Point mutations in a minibinder against a methylated-DNA--protein-cysteine methyltransferase

The target was the methylated-DNA--protein-cysteine methyltransferase from Alphaproteobacteria, modelled with the sequence: MTAKPLEHFHVDRVATPIGTALLVTDQEGVLRCLDWEDHEDRMRVLLRRHYGPLTLSDGPAPATIRLPLERYFAGELAALAEIPWRTKGTEFQRSVWNALTRIPVGETLSYGRLAAHLGKPDAMRAVGLANGANPVGVVVPCHRVIGADGSLTGYGGGLHRKRWLLAHEGAIKSAELAL

The starting design was a 75-residue minibinder with the sequence: LLDKLNKFELQEFKFFVIAFAVYYRIQKKKAGKKNFLSKEEVKKLYKEFLEEFGNEEFESDDYFEITYEELKKIL

Here is the predicted structure of the unmutated complex.
Amino acid sequence: MTAKPLEHFHVDRVATPIGTALLVTDQEGVLRCLDWEDHEDRMRVLLRRHYGPLTLSDGPAPATIRLPLERYFAGELAALAEIPWRTKGTEFQRSVWNALTRIPVGETLSYGRLAAHLGKPDAMRAVGLANGANPVGVVVPCHRVIGADGSLTGYGGGLHRKRWLLAHEGAIKSAELAL
Amino acid sequence: LLDKLNKFELQEFKFFVIAFAVYYRIQKKKAGKKNFLSKEEVKKLYKEFLEEFGNEEFESDDYFEITYEELKKIL
Repeated sequence: MTAKPLEHFHVDRVATPIGTALLVTDQEGVLRCLDWEDHEDRMRVLLRRHYGPLTLSDGPAPATIRLPLERYFAGELAALAEIPWRTKGTEFQRSVWNALTRIPVGETLSYGRLAAHLGKPDAMRAVGLANGANPVGVVVPCHRVIGADGSLTGYGGGLHRKRWLLAHEGAIKSAELAL
Repeated sequence: LLDKLNKFELQEFKFFVIAFAVYYRIQKKKAGKKNFLSKEEVKKLYKEFLEEFGNEEFESDDYFEITYEELKKIL
């Protein structure tokens, strides 16, 4: 058992159409967490779980993170791919999160189909657990995994954000008529 | 123990129990066993589940005991 090194991360708070995003970057400018101001408790649980004790100080996210994210929310959907990110996690967790990045913008997969893609068709619920523990929301697109019946089921940033992101990407009908 | 979990952690643990219950049923069926497994056998499956799929935050004996009791209620 190896002690985790002490990490020194910065957190920035950036306005988006769906709330204030919390952007956690390492000293090399790599995105380690993306979460929401009203879910800061989730962010802190996931950071502690993966990195142990860490120093988290306020500081601006680098332009290499912030600008592509702004462009994505402004409608340039492909800009997410420009954002450097890295996670910890088990081999299984990382396999799920990497597979998420291969779901094209505007498409979805069911939890069962994602499990089958990973060669673990009996592990749909374990895939769901890993999907729900994704530390880098939006950029690692856990919102693109839905129930086989089309239900959104759950999302770590709230179902309203999942619905918005899917509509923004053209994967579901927009909810703008519900204003 | 559970009263110390925030809303996210509690929801995560509830989903974890269901996921483990499904894993238990699959492993028991693969082993050709019809009866509820011994507590020691369940604990072995619990550790194997955690090793394969993660969620090491639930590996303590306290979490196992709660999960084991919930498993008995489900099955």

All structures and effects on binding reported here were computed, and none was measured in an experiment.

The first mutant carried E12Y in the binder's first helix, where the glutamate had formed a salt bridge with target R49. This variant was predicted to bind the target far worse than its parent sequence, the starting design. The tyrosine hydrogen-bonded to the backbone of target L129 and lay against L129, G132 and A133, while binder F8 left target V45 and L46 for H39. The new contacts apparently could not compensate for the lost salt bridge and the disturbed packing of F8.

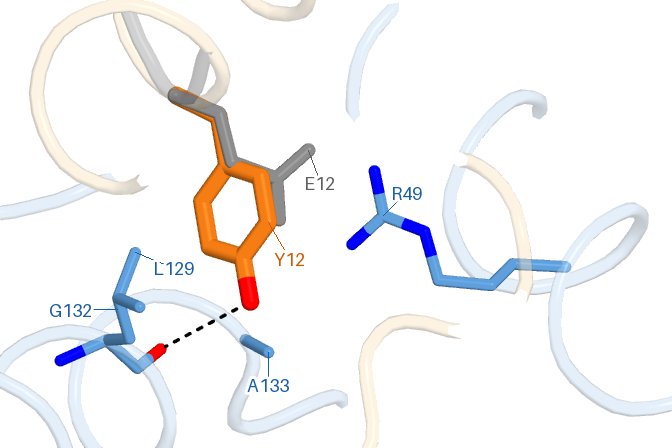
E12Y with target R49, L129, G132 and A133; in the close-ups, the old side chain is gray, the new one orange and target residues blue. These views use one predicted model apiece and draw its polar contacts as dashes; only those that persist from model to model count as bonds in the text.

E57R changed a binder loop residue that both rested against target R49 and formed a salt bridge with it. Benchmarked against the parent sequence, the variant ranked far lower for predicted binding. It could not be placed reliably on the target, plausibly because the mutation brought two positively charged side chains together.

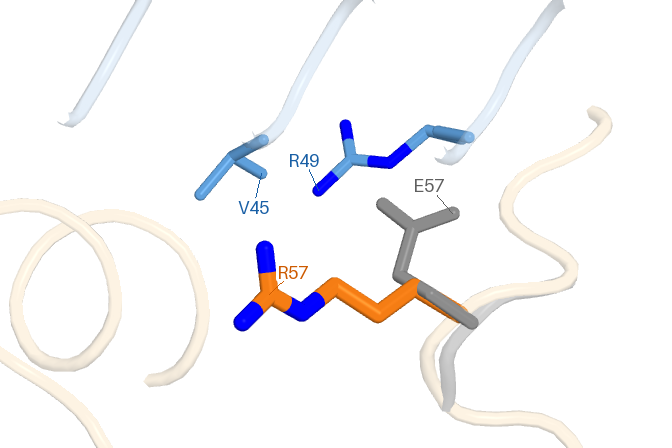
E57R, superimposed on the parent pose, with target V45 and R49.

In the binder's second helix, F53L replaced a ring that contacted target F92, A123 and A126. Introducing this mutation was expected to weaken binding greatly, and the model settled on no dependable arrangement of the complex. Leucine is also hydrophobic, but it is smaller and not flat, so it may have fitted this patch poorly.

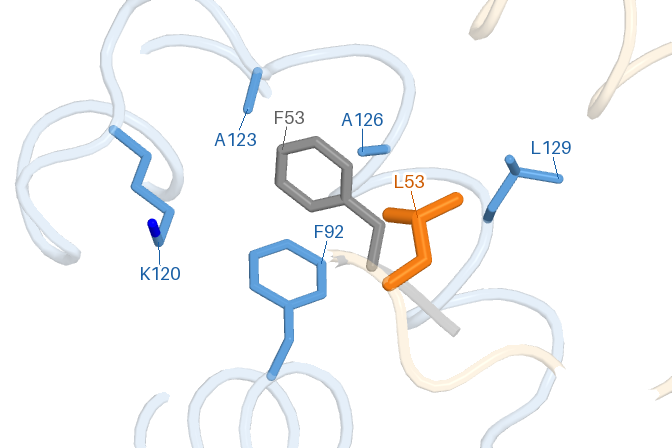
F53L, superimposed on the parent pose, with target F92, K120, A123, A126 and L129.

F53V put a short, branched side chain in place of the same ring, the partner of target F92, A123 and A126. Relative to the parent sequence, the mutant was modelled as binding far worse. Its position on the target was again uncertain. Together, the leucine and valine results suggested that hydrophobicity alone was insufficient and that the site favored the reach and shape of an aromatic ring.

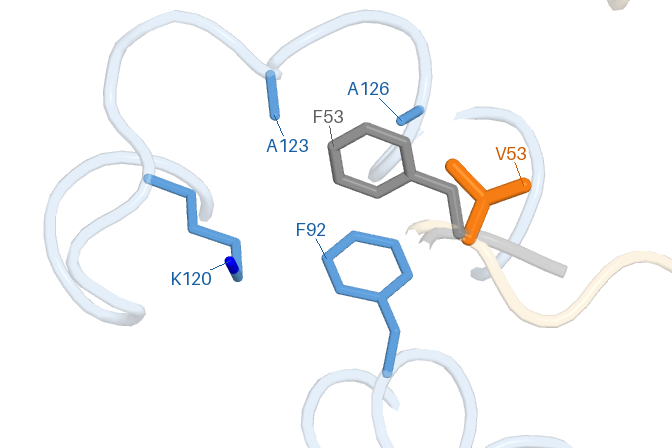
F53V, superimposed on the parent pose, with target F92, K120, A123 and A126.

E57M exchanged the loop glutamate paired with target R49 for an uncharged, flexible residue. In predicted binding, this was a large regression from the parent sequence. The methionine only grazed R49, although binder N55 came to lie against that arginine. A largely nonpolar side chain probably offered too little to the guanidinium group, which interacts well with hydrogen-bond acceptors.

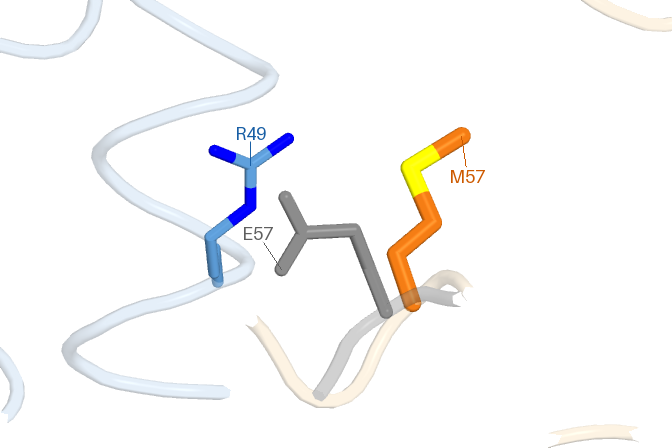
E57M with target R49.

F49V shortened a phenylalanine in the binder's second helix that made only marginal contact with target A126. The variant was predicted to bind far worse, and no reliable complex emerged. So slight a contact did not explain the loss. The ring may have supported the binder's own fold or its neighboring interface residues, and valine is also less well suited to a helix.

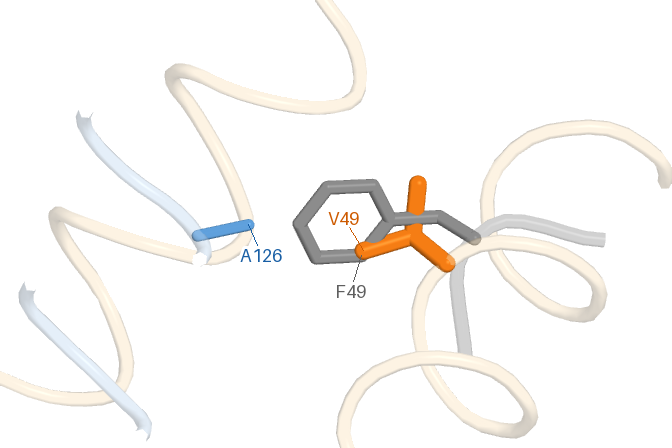
F49V, superimposed on the parent pose, with target A126.

F8R altered a residue in the binder's first helix that sat against target R42, V45 and L46. Against the parent sequence, the mutant ranked much lower in computed binding. Its docking was left unresolved. Arginine would have placed a charge against two hydrophobic side chains and beside the like-charged R42, a likely poor exchange for a nonpolar ring.

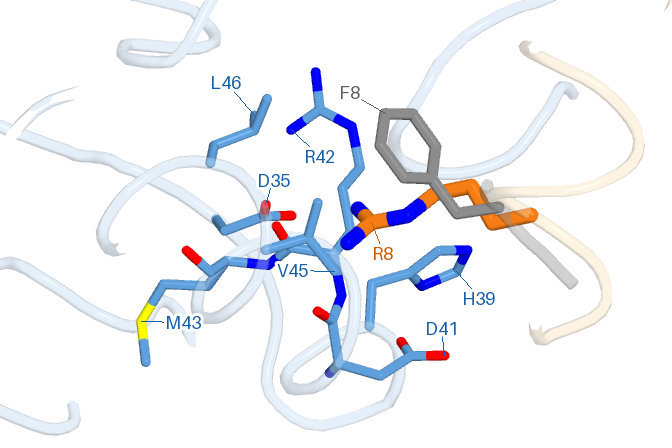
F8R, superimposed on the parent pose, with target D35, H39, D41, R42, M43, V45 and L46.

Further along the first helix, I26H replaced a binder isoleucine that leaned on target D122. With this mutation, binding was predicted to weaken sharply. The histidine nevertheless kept the contact and added a hydrogen bond to D122, and binder F49 settled against target A126. These contacts did not account for the result, which showed that an extra hydrogen bond was no guarantee of a better prediction.

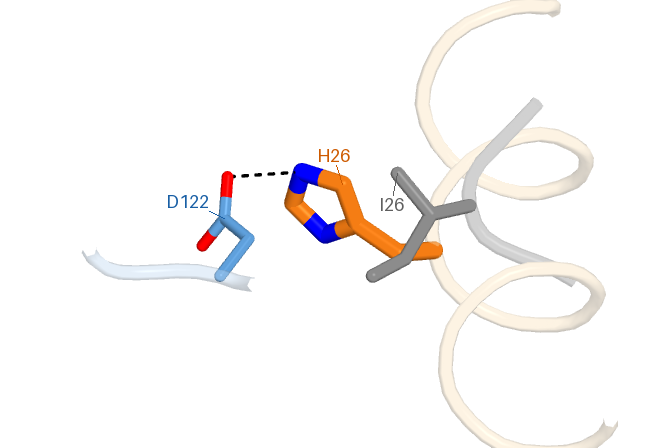
I26H with target D122.

A19N enlarged a small residue in the binder's first helix that was tucked against target R125 and L129. Relative to the parent sequence, the mutant was expected to bind much more weakly. The model could not position it with confidence. The alanine probably allowed the binder and target helices to approach closely, leaving little room for a larger, polar amide.

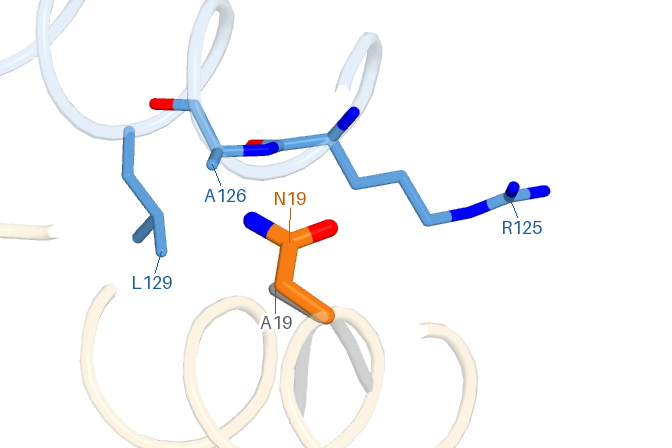
A19N, superimposed on the parent pose, with target R125, A126 and L129.

E57K substituted lysine for the loop glutamate that bridged to target R49. The computed outcome was a steep decline in binding from the parent sequence, with no trustworthy placement on the target. The agreement with E57R supported the inference that a positive charge at this position was repelled by R49.

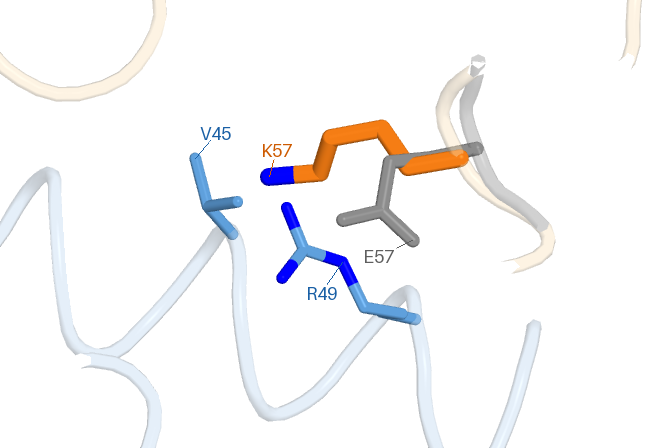
E57K, superimposed on the parent pose, with target V45 and R49.

E12K made the same substitution at the binder's other salt bridge to target R49, in the first helix. This variant was predicted to bind the target far worse, and its binding mode remained undefined. Reversing the charge would have removed an attraction and introduced a repulsion in a single step.

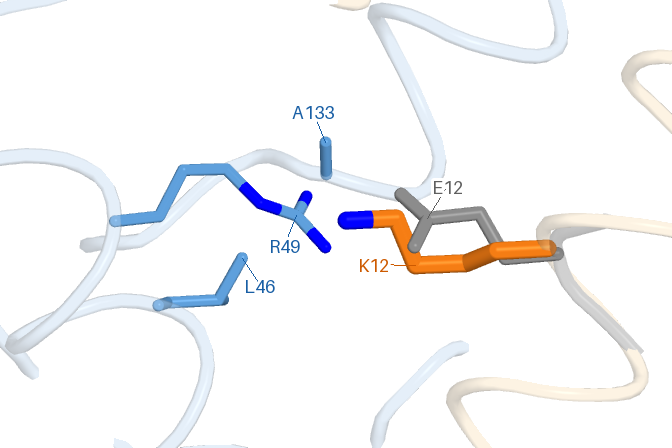
E12K, superimposed on the parent pose, with target L46, R49 and A133.

N55Q added one methylene group to a binder loop residue that just brushed target L129. Compared with the parent sequence, the variant ranked far lower for predicted binding. The glutamine made only glancing contact with target Q93 and L129, and the binder shifted on the target. The local contacts explained little, but asparagine can adopt backbone conformations that glutamine favors less, so the shape of the loop may have changed.

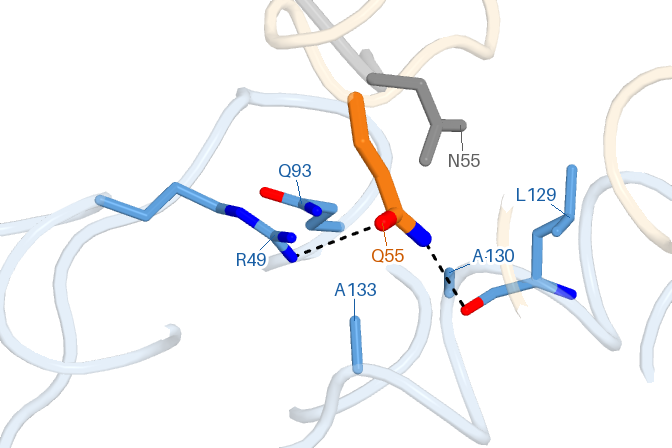
N55Q with target R49, Q93, L129, A130 and A133.

E12W placed a bulky indole where the binder's glutamate had paired with target R49. Once it was introduced, modelled binding weakened greatly, and the predicted arrangement was too uncertain to interpret. Tyrosine, lysine and tryptophan had all removed the carboxylate and all fared badly, which pointed to the salt bridge as the main contribution of this position.

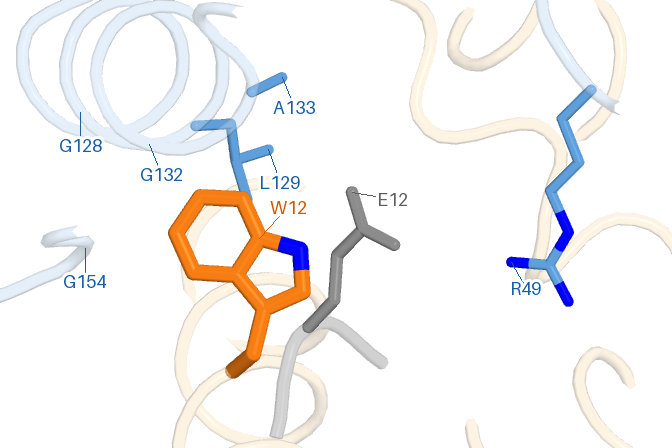
E12W with target R49, G128, L129, G132, A133 and G154.

A19Y introduced an aromatic ring at the binder alanine facing target R125 and L129. Relative to the parent sequence, the mutant was predicted to bind far less well. No credible complex was obtained. Since asparagine and tyrosine differ widely in chemistry, their shared outcome was most simply attributed to a lack of space.

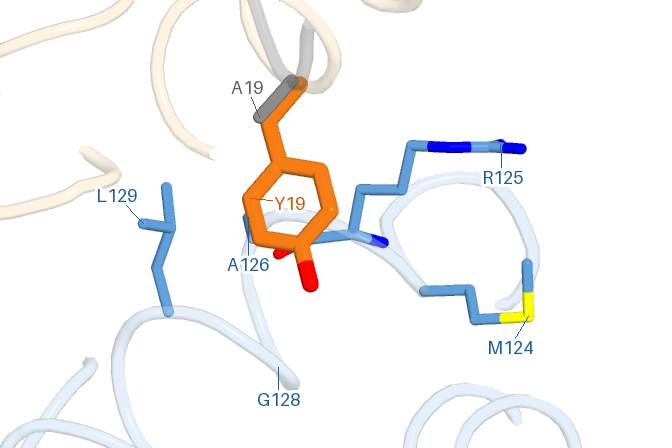
A19Y, superimposed on the parent pose, with target M124, R125, A126, G128 and L129.

E57H replaced the loop glutamate, with its packing and salt bridge to target R49, by histidine. In predicted binding, this was an improvement, and the mutant became the new parent sequence. The histidine stayed against R49 and formed a hydrogen bond with it, so a negative charge was evidently not required here. A neutral imidazole can accept a hydrogen bond while offering a flat surface to the arginine, a combination that methionine, lysine and arginine lack and that may explain the gain.

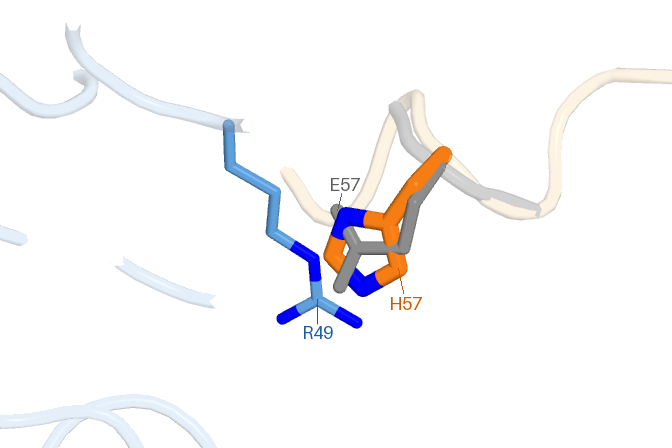
E57H with target R49.

On the E57H background, F8Y added a hydroxyl to the binder ring that contacted target R42, V45 and L46. The variant was predicted to bind worse than the parent sequence and was not kept. The tyrosine retained those contacts, while binder F15 gained contact with target G128 and L129, and binder F49 with L129. The contacts therefore did not explain the decline. Partly burying a hydroxyl may have been costly, consistent with the larger penalty for the charged F8R.

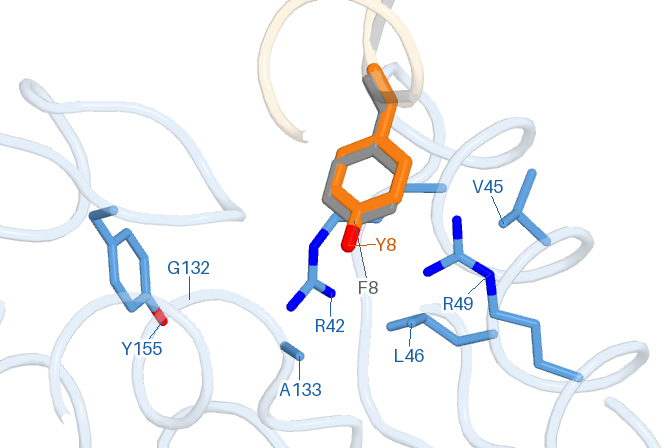
F8Y with target R42, V45, L46, R49, G132, A133 and Y155.

V22D put a carboxylate in the binder's first helix, where valine had rested against target R125. Benchmarked against the E57H parent, the variant ranked higher for predicted binding, and the double mutant became the parent sequence. The aspartate preserved the packing and added a salt bridge to R125, and binder F15 came into contact with target R125, G128 and L129. The charge pair was the likeliest source of the gain, since similar F15 contacts had appeared in F8Y without a net benefit.

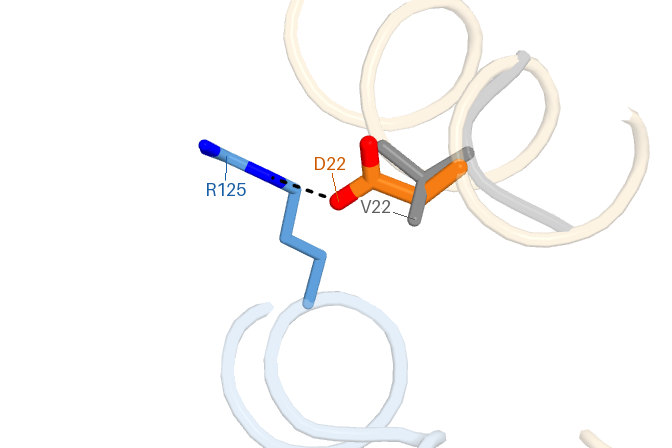
V22D with target R125.

F49D changed the binder's second-helix phenylalanine, which in this parent lay against target A126 and L129. Introducing the aspartate was predicted to weaken binding greatly, and the mutation was not retained. The new residue made no persistent contact with the target. Binder N6 also lost target D41, binder A19 lost target L129, and binder K30 lost its salt bridge to target D122. Taken with F49V, these scattered losses suggested that the large hydrophobic ring helped hold the wider interface in place.

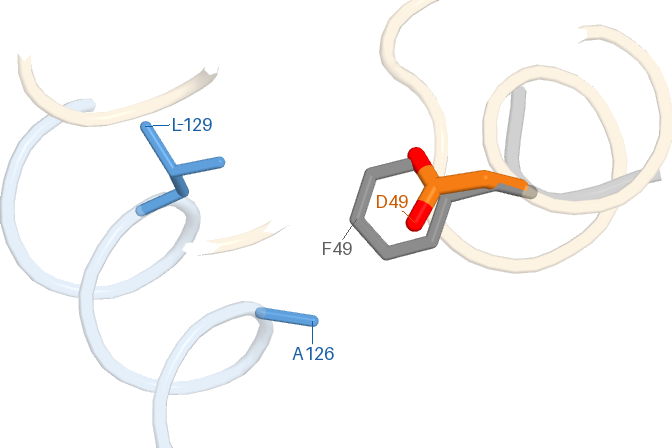
F49D with target A126 and L129.

The best design overall thus carried E57H and V22D. It was predicted to bind far better than the starting design, with a confidently modelled interface, and had the sequence: LLDKLNKFELQEFKFFVIAFADYYRIQKKKAGKKNFLSKEEVKKLYKEFLEEFGNEHFESDDYFEITYEELKKIL

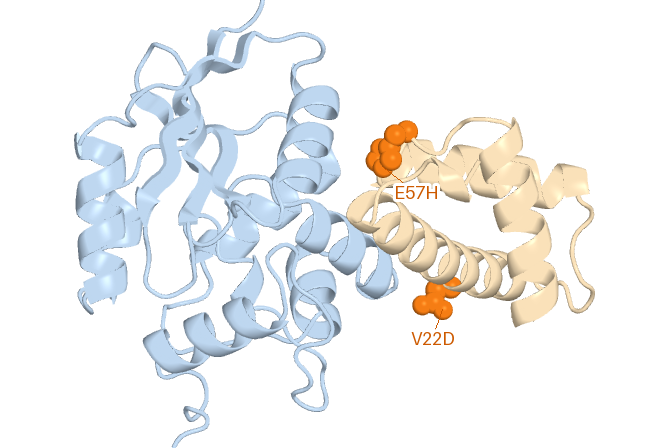
The final complex, with the target in pale blue, the binder in pale orange and the side chains that differ from the start as orange spheres.

Taken together, the predictions favored a binder that gave polar partners to two target arginines. Target R49 was best served by a glutamate at binder position 12 and a histidine at position 57, and target R125 by an aspartate at position 22. Positive charges facing R49 were strongly disfavored, as were large aromatic rings at position 12 and methionine at position 57. The final model also paired binder K30 with target D122 and binder E52 with target K120, although neither binder residue was varied.

Around these polar contacts, the predictions favored phenylalanine at binder position 8 against target R42, V45 and L46, at position 53 against target F92, A123 and A126, and at position 49 against target A126 and L129. The untested binder residues F15 and F16 also covered L129. Binder position 19 appeared to need a side chain as small as alanine, and I26 and N55 were each preferred to the one alternative tried. The changes to avoid, by these predictions, were shrinking the rings at positions 49 and 53, adding polarity at position 8, and crowding the close approach of position 19 to target R125 and L129.